# A nanobody against a cupin domain, change by change

A tryptophan sits in one strand of this binding site, among other aromatic residues, an alanine-rich stretch and several acidic side chains. The target is an (S)-ureidoglycine aminohydrolase cupin domain-containing protein from Alphaproteobacteria, possibly just one domain of it. The binder is a 124-residue nanobody.

Target sequence: MSKLKFFRPSTAGIPESAAPAPDRVLEGNPQFSTWPLSEIGGVYTGIWGATPGSHRVERDGSLLEQFYLLEGEMELIEDGLPAQRFTAGDLVVIEPNFRGIWKTITPVKKVYFTKSL

Starting nanobody: AVQLQASGGGFVQPGGSLRLSCAASGFTFSSSTVGWFRQAPGKEREFVSYIIILEGYVYYADSVKGRFTISRDNSKNTVYLQMNSLRAEDTATYYCAKTPRRYRLSLPRNYDYWGQGTQVTVSS

A model of the two together, with the target as the first chain:
């Protein structure tokens, strides 16, 4: 079994589709796509995308996420704090216990790297 | 001890509705994915729906999309499957299962603990 995992946009397969649960949706009807690459030792990496809309992000103490935006424009709005807008090329860390809103403004794709703590 | 208890099955006429529950204990609910699967006599176990609890992401098999809704109540460590517009082909034993995985969630072999099933029978 190969130890090399990769994502190539021109030949990528059909992603796994998902959506936020209805109680997490705030605006629109956002739809998610995932191209998973690896899951080893509680580390999850791959590509994730979303169509426009807004949903709640409610993390507990068990997950650390870093992501790099490949495409699109979105905001993260931590509860009680001003919105932060991100675009392609931005590197973002969502630390454990984050609570806030992910607002997808234009269709996004990100490279995600998460670690179960 | 890990437990997943599926309940809420029963007999219903076509077009009817049922709500299944999967009560969980003995593990960290928020860090899990819970999936619903079903198995009719003489057939392989098939994927119905999953929810990644922490992220709140949901997905449905094409055969149930638009008719079934998966949800959860974190205060009760319980996942629900609301089944509407039931058809004869939905007749099966329904199982809930859990996994720490976040991908390839439609495959039964990727779930590491399975609850006892609950029977759903749709017949006129």
């Amino acid at each position: 079994m190969s130890k090399l995992k990769f994502f190539r946009p021109s030949t990528a397969g059909i992603p796994e589709s998902a959506a936020p649960a209805p109680d997490r949706v705030l605006e629109g009807n956002p739809q998610f796509s995932t191209w998973p690459l690896s899951e080893i030792g509680g580390v999850y990496t791959g590509i994730w995308g979303a169509t426009p809309g807004s949903h709640r992000v409610e993390r507990d103490g068990s997950l650390l996420e870093q992501f790099y935006l490949l495409e699109g424009e979105m905001e993260l709005i931590e509860d009680g704090l001003p919105a932060q807008r991100f675009t392609a090329g931005d590197l973002v860390v969502i630390e454990p216990n984050f609570r806030g809103i992910w607002k997808t403004i234009t269709p996004v794709k990100k490279v995600y790297f998460t670690k179960s703590l | 001890a890990v437990q997943l208890q599926a309940s809420g099955g029963g007999f219903v006429q076509p077009g009817g509705s049922l709500r299944l529950s999967c009560a969980a204990s003995g593990f960290t609910f928020s860090s899990s994915t819970v999936g619903w699967f079903r198995q009719a006599p003489g057939k392989e176990r098939e994927f119905v729906s999953y929810i990644i609890i922490l992220e709140g992401y949901v997905y449905y098999a094409d055969s149930v999309k638009g008719r079934f809704t998966i949800s959860r109540d974190n205060s009760k460590n319980t996942v629900y499957l609301q089944m509407n517009s039931l058809r004869a082909e939905d007749t099966a034993t329904y199982y809930c299962a859990k996994t720490p995985r976040r991908y390839r969630l439609s495959l039964p072999r990727n779930y590491d603990y399975w609850g006892q099933g609950t029977q759903v029978t749709v017949s006129s």

Every structure and outcome here is a model's prediction, untested by experiment. Numbering runs sequentially along each chain and follows no antibody scheme. Each variant is made from, and compared with, the best design so far, called the parent sequence.

At the start, the nanobody's CDR2 loop makes backbone hydrogen bonds to target Ala19, Ala21 and Arg24. CDR3 lies against target Pro36, Glu39 and Tyr44, while CDR1 reaches target Asp60.

## CDR2 and its companion loops

What happens when V58D puts an acidic side chain into CDR2?

Result: The variant is predicted to bind worse. Binder Val58 pairs its backbone with that of target Ala19 and rests against Ala21, whereas with aspartate the nanobody cannot be placed reliably. A charge is probably costly beside a small nonpolar residue that cannot replace the water it loses.

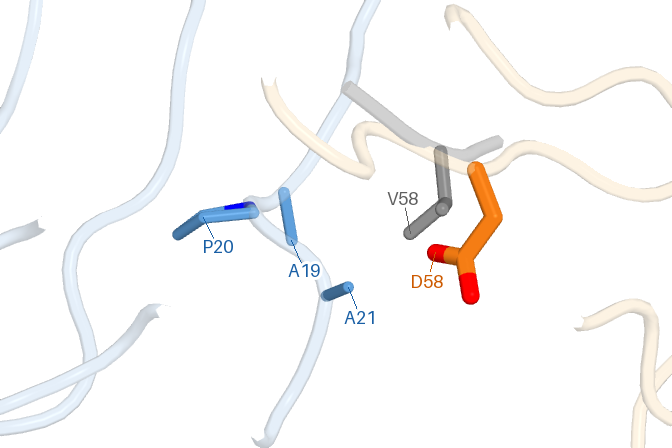
V58D beside target Ala19, Pro20 and Ala21, with the old side chain gray, the new one orange and target residues blue. In every panel, a dashed line is a polar contact in that particular model; the text follows the consensus of the predictions, so the two can differ.

How does L54Y, an aromatic ring in place of a CDR2 leucine, fare?

Result: A weaker binder is expected. Binder Leu54 nestles against target Arg59, Asp60 and Leu63, and its backbone bonds to Arg24. No dependable arrangement emerges with tyrosine, which may be too long and rigid for that space.

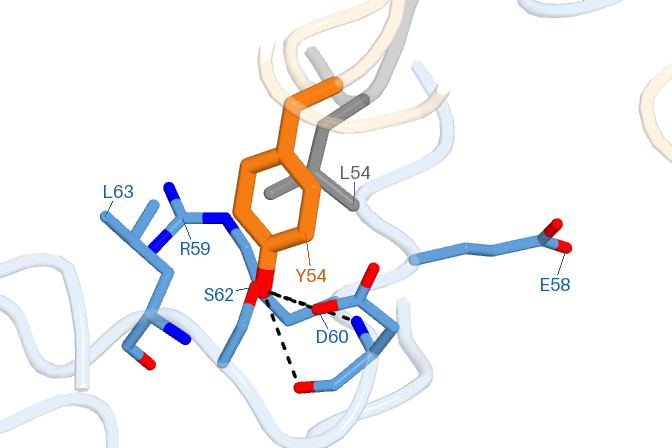
L54Y near target Arg59, Asp60 and Leu63.

What comes of pairing S30R in CDR1 with Y103P in CDR3?

Result: The pair is predicted to bind worse. In the parent sequence, Ser30 hydrogen-bonds to target Asp60, and Tyr103 lies against target Pro36 and Glu39. The variant's position on the target is uncertain. Arginine could crowd a short polar contact, and proline removes the aromatic ring while constraining the loop, so either change may be responsible.

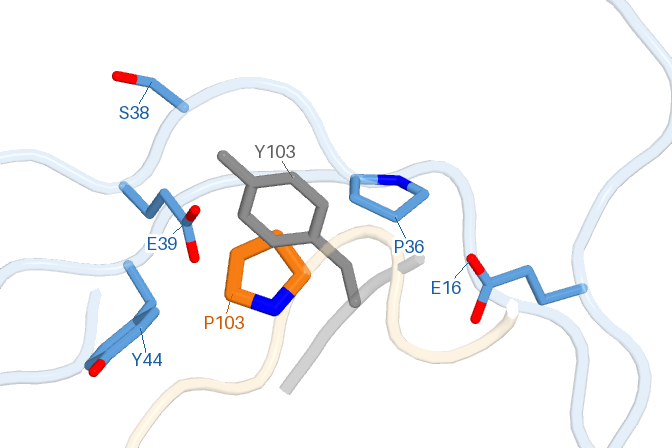
Y103P with target Pro36, Glu39 and Tyr44.

What do the adjacent CDR2 changes V58Y and Y59L do?

Result: This variant is expected to be a weaker binder. Binder Val58 and Tyr59 normally follow the target strand, touching Ala21 and Ser17 respectively, but the altered loop yields no trustworthy complex. Shifting bulk from position 59 to 58 may spoil that fit, though this variant cannot separate the two effects.

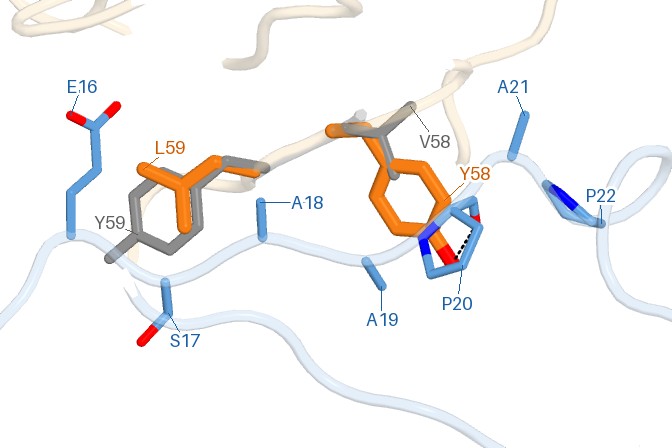
V58Y and Y59L along the target stretch from Glu16 to Pro22.

What follows when Y103F removes a hydroxyl from CDR3?

Result: The nanobody is predicted to bind better, and Y103F is carried forward. Binder Phe103 meets target Pro36 and Glu39 just as tyrosine does, so the contacts do not explain the gain. Perhaps the hydroxyl gives up water without finding a good partner.

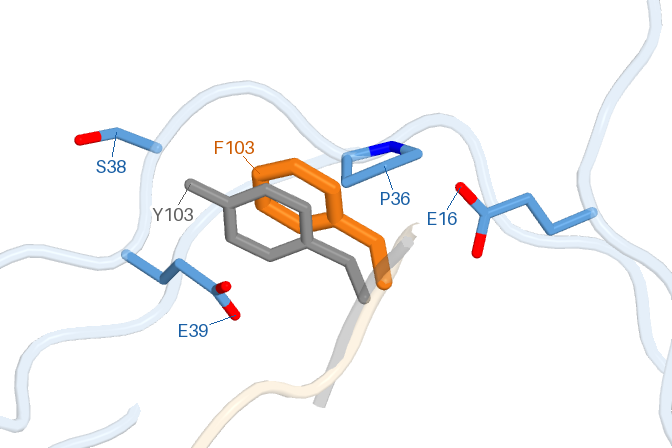
Y103F beside target Pro36, Ser38 and Glu39.

## The alanine-rich strand and nearby aromatics

How does the flexible, nonpolar side chain of V58M affect binding?

Result: A much weaker binder is expected. Valine's backbone pairing with target Ala19 and its contact with Ala21 give way to an unresolved binding mode. Being hydrophobic is apparently not enough at binder position 58; valine's short, branched shape, which favors strand geometry, probably matters too.

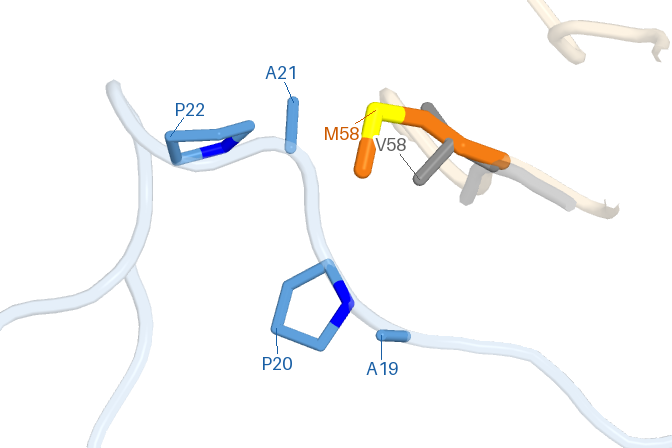
V58M next to target Ala19, Pro20, Ala21 and Pro22.

What does V58Y do on its own?

Result: It is predicted to bind far worse. Where binder Val58 sits along target Ala19 and Ala21, tyrosine leaves the complex poorly defined. This change is therefore unfavorable even without Y59L, plausibly because a large ring keeps the two backbones apart.

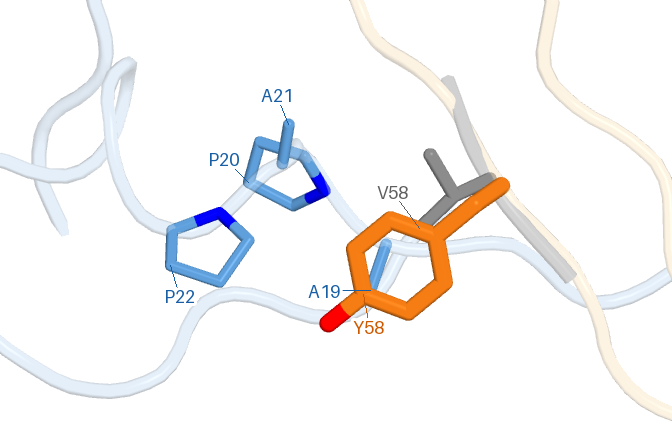
V58Y with target Ala19 through Pro22.

What if Y57E exchanges a CDR2 ring for a carboxylate?

Result: Predicted binding is far worse. In this parent sequence, Tyr57 leans on target Phe32 and Trp48 and also hydrogen-bonds to the tryptophan. With glutamate, no reliable placement is found. A charged group is likely a poor substitute for a broad ring against this aromatic patch.

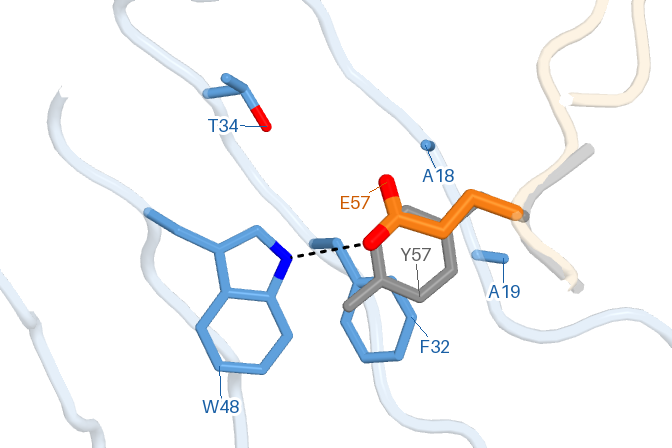
Y57E near target Phe32, Thr34 and Trp48.

## Around target Tyr112 and Ser17

How does F103H, bringing a smaller, polar ring, compare?

Result: It is expected to be a stronger binder and becomes the parent sequence. Binder His103 stays on target Pro36, trades contact with Glu39 for Tyr44, and hydrogen-bonds to Tyr112. Elsewhere, binder Tyr59 gains contact with target Ala18, while hydrogen bonds from binder Tyr57 to target Trp48 and from the binder's Arg102 backbone to target Glu39 disappear. The new bond to Tyr112 may help outweigh those losses.

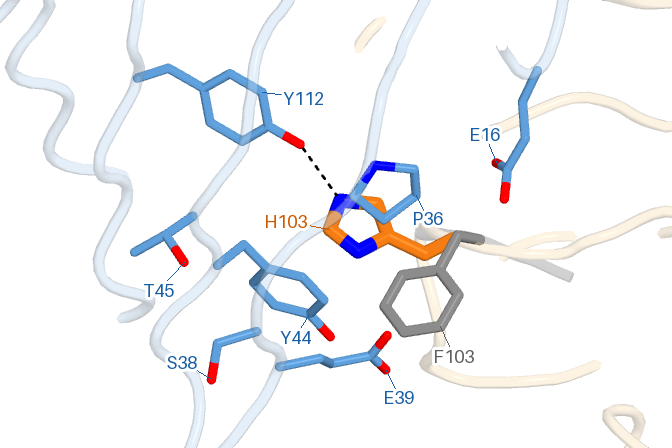
F103H among target Pro36, Glu39, Tyr44 and Tyr112.

What is the effect of Y59H in CDR2?

Result: This variant is predicted to bind better, and the change is kept. Binder Tyr59 rests on target Ser17 and Ala18. Histidine gives up Ala18 but remains against Ser17 and hydrogen-bonds to its backbone, suggesting that a polar link is worth more here than extra ring surface.

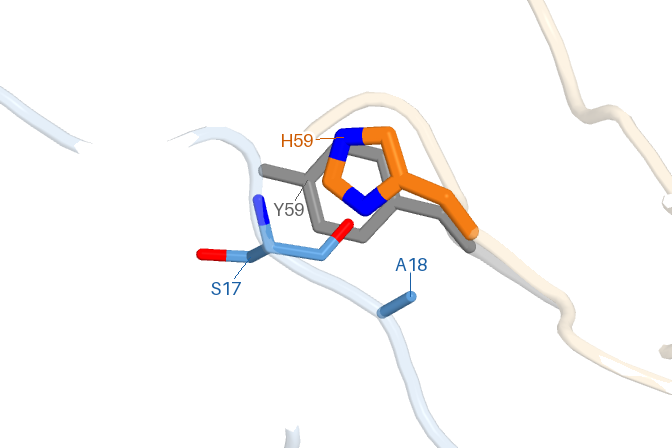
Y59H alongside target Ser17 and Ala18.

## CDR3 and the CDR1 edge

What happens when R102Y sets a binder tyrosine beside target Tyr44?

Result: The variant is predicted to bind worse. Both side chains touch Tyr44, but only arginine hydrogen-bonds to target Thr114. Binder Arg101 also stops packing against target Glu39. A new salt bridge between binder Glu55 and target Arg59 apparently does not make up the difference.

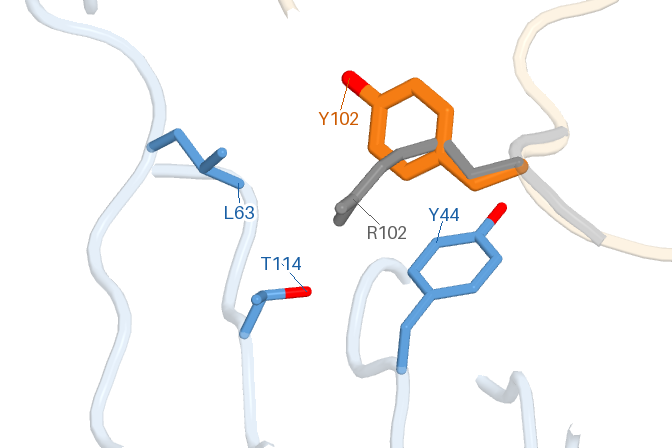
R102Y with target Tyr44, Leu63 and Thr114.

How do S31T in CDR1 and H103F in CDR3 behave together?

Result: A stronger binder is expected, and both changes enter the parent sequence. Binder Ser31 has no lasting target contact, and Thr31 only grazes target Ser62. The restored Phe103 loses histidine's hydrogen bond but settles against target Thr34, Pro36, Ser38, Glu39, Thr45 and Tyr112, a broader footprint than it has in the earlier background. That fit may contribute, but histidine is preferred in the earlier comparison and S31T is never tried alone, so neither change can take the credit.

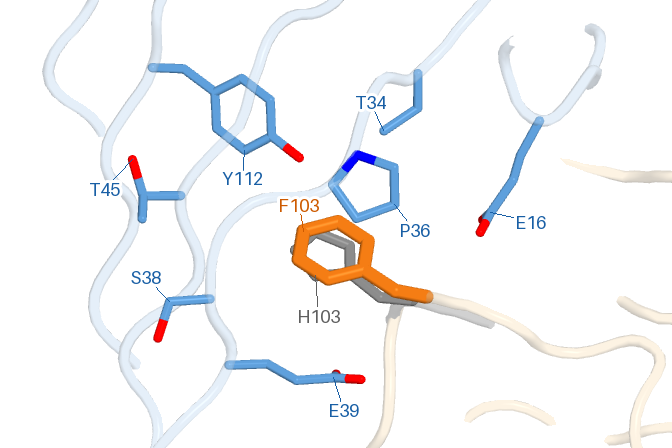
H103F amid target Thr34, Pro36, Ser38, Glu39, Thr45 and Tyr112.

What does R102Y do in this updated parent sequence?

Result: Here it is predicted to bind far worse. Contact with target Tyr44 persists, and binder Glu55 again gains a salt bridge to target Arg59, but the backbone hydrogen bond from binder position 102 to target Glu39 is lost. In both backgrounds, arginine seems to support a polar contact that tyrosine does not.

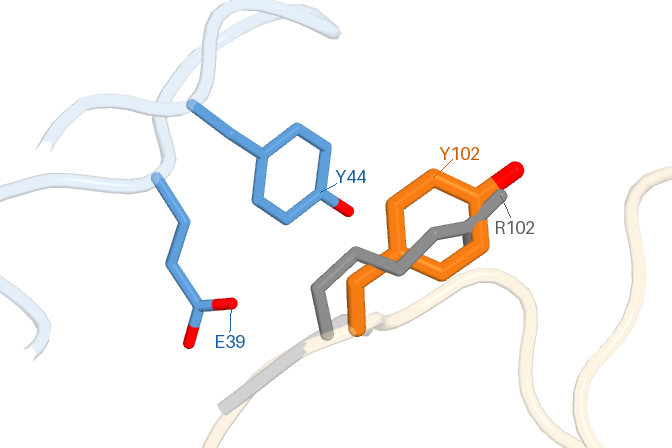
R102Y beside target Glu39 and Tyr44.

What follows from the CDR3 charge reversal R101D?

Result: The nanobody is expected to be a much weaker binder. Binder Arg101 lies against target Glu39 and forms a salt bridge with it; the aspartate variant has no well-defined position on the target. Replacing attraction with repulsion between two acids is the likely cause.

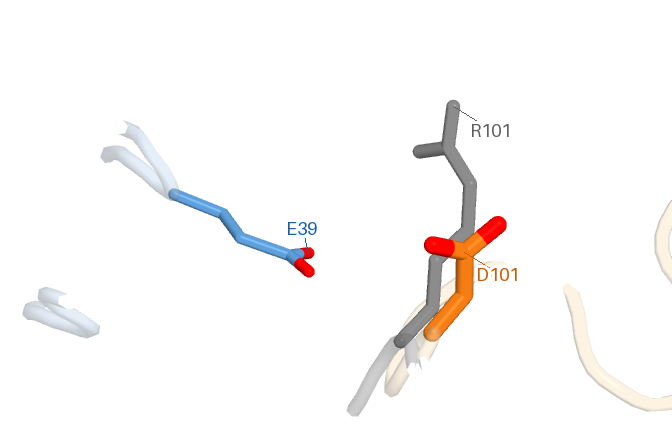
R101D and target Glu39.

How does an aliphatic side chain, introduced by F103L, compare with the ring?

Result: The leucine variant is predicted to bind far worse. Binder Leu103 still reaches target Pro36 and Glu39, but no longer Thr34, Ser38, Thr45 or Tyr112. A flat ring probably fills this surface in a way that a branched side chain cannot.

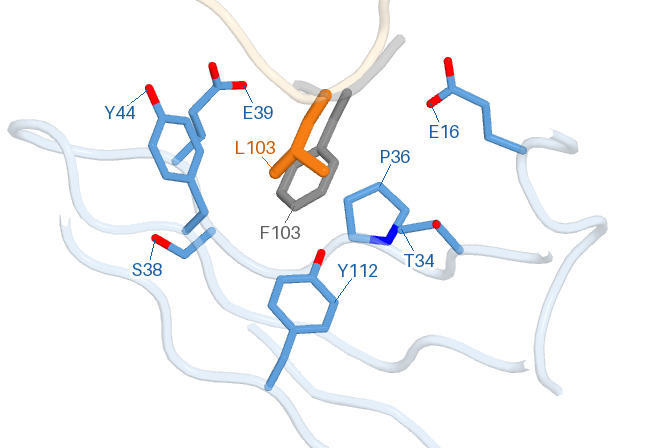
F103L among target Thr34, Pro36, Glu39 and Tyr112.

## The CDR2 strand and target Asp60

What happens when H59S puts a small hydroxyl side chain in CDR2?

Result: It is predicted to bind about equally well, and the parent sequence keeps His59. Binder Ser59 preserves the hydrogen bond to the backbone of target Ser17, while its packing shifts from Ser17 to Ala18. Binder Ser30 loses its bond to target Asp60. The backbone link at Ser17 seems more important than having a ring at position 59.

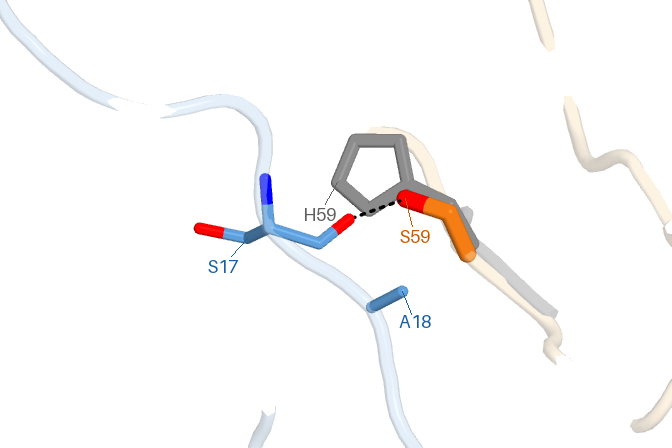
H59S next to target Ser17 and Ala18.

What is the combined effect of I53T and Y57A in CDR2?

Result: A far weaker binder is expected. Binder Ile53 only brushes target Arg24, and threonine makes no consistent contact. Binder Ala57 still touches target Phe32 but loses Trp48, and binder Phe103 slips away from target Tyr112. Losing the Tyr57 ring is a plausible cause, in line with Y57E, although I53T may contribute.

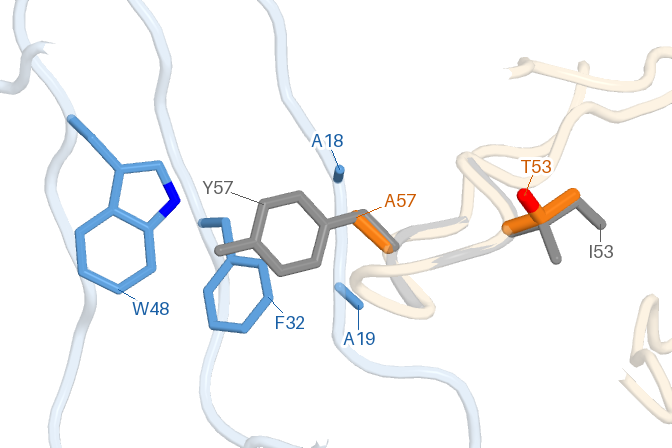
Y57A and I53T, with target Ala18, Ala19, Phe32 and Trp48.

How does S30N in CDR1 fare alongside V58R in CDR2?

Result: Together they are predicted to bind much worse. The parent sequence links Ser30 to target Asp60 and Val58 to target Ala19 and Ala21, whereas the variant cannot be positioned with any certainty. A long, charged residue at 58 would fit the pattern of other valine replacements, but the share due to S30N is unknown.

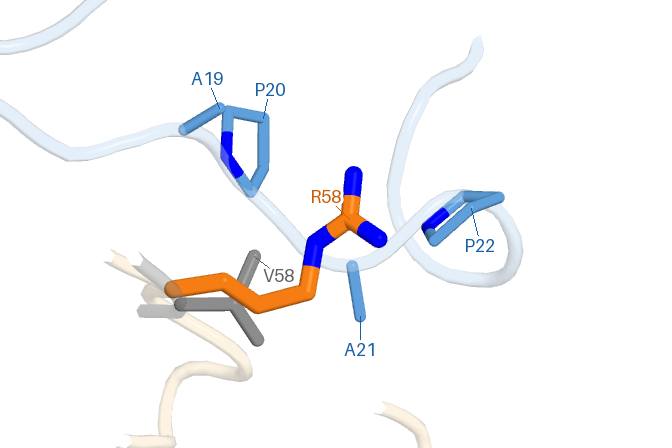
V58R by target Ala19, Pro20, Ala21 and Pro22.

## The whole interface

The best design carries S31T, Y59H and Y103F. It is predicted to bind far better than the starting nanobody, and its interface is modelled with confidence.

Final sequence: AVQLQASGGGFVQPGGSLRLSCAASGFTFSTSTVGWFRQAPGKEREFVSYIIILEGYVHYADSVKGRFTISRDNSKNTVYLQMNSLRAEDTATYYCAKTPRRFRLSLPRNYDYWGQGTQVTVSS

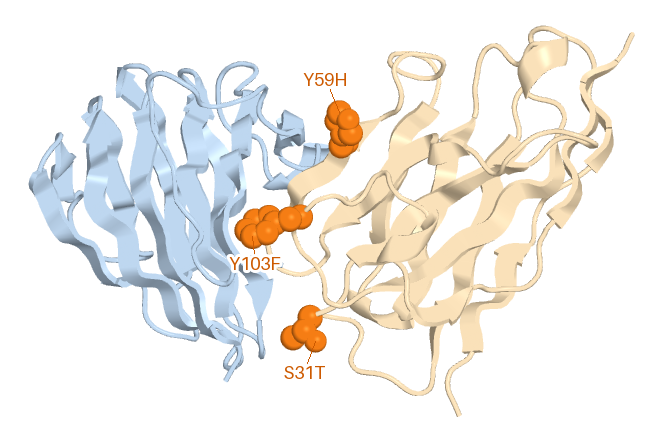
The whole final complex, with the target pale blue, the binder pale orange and side chains that differ from the start as orange spheres.

In CDR2, the predictions favor backbone pairing with target Ala19 and Ala21, with a compact valine at binder position 58. They also favor Tyr57 against target Phe32 and Trp48, and leucine over tyrosine at 54. Position 59 suits a side chain that hydrogen-bonds to the backbone of target Ser17, with histidine and serine about equal.

In CDR3, they favor Arg101 opposite target Glu39, arginine over tyrosine at 102, and a ring at 103 against target Pro36. Phenylalanine and histidine both serve there, and the best design combines phenylalanine with Thr31 in CDR1.

The changes to avoid, by these predictions, are bulky or charged residues at binder position 58, loss of the aromatic ring at 57 or 103, and an acid at 101.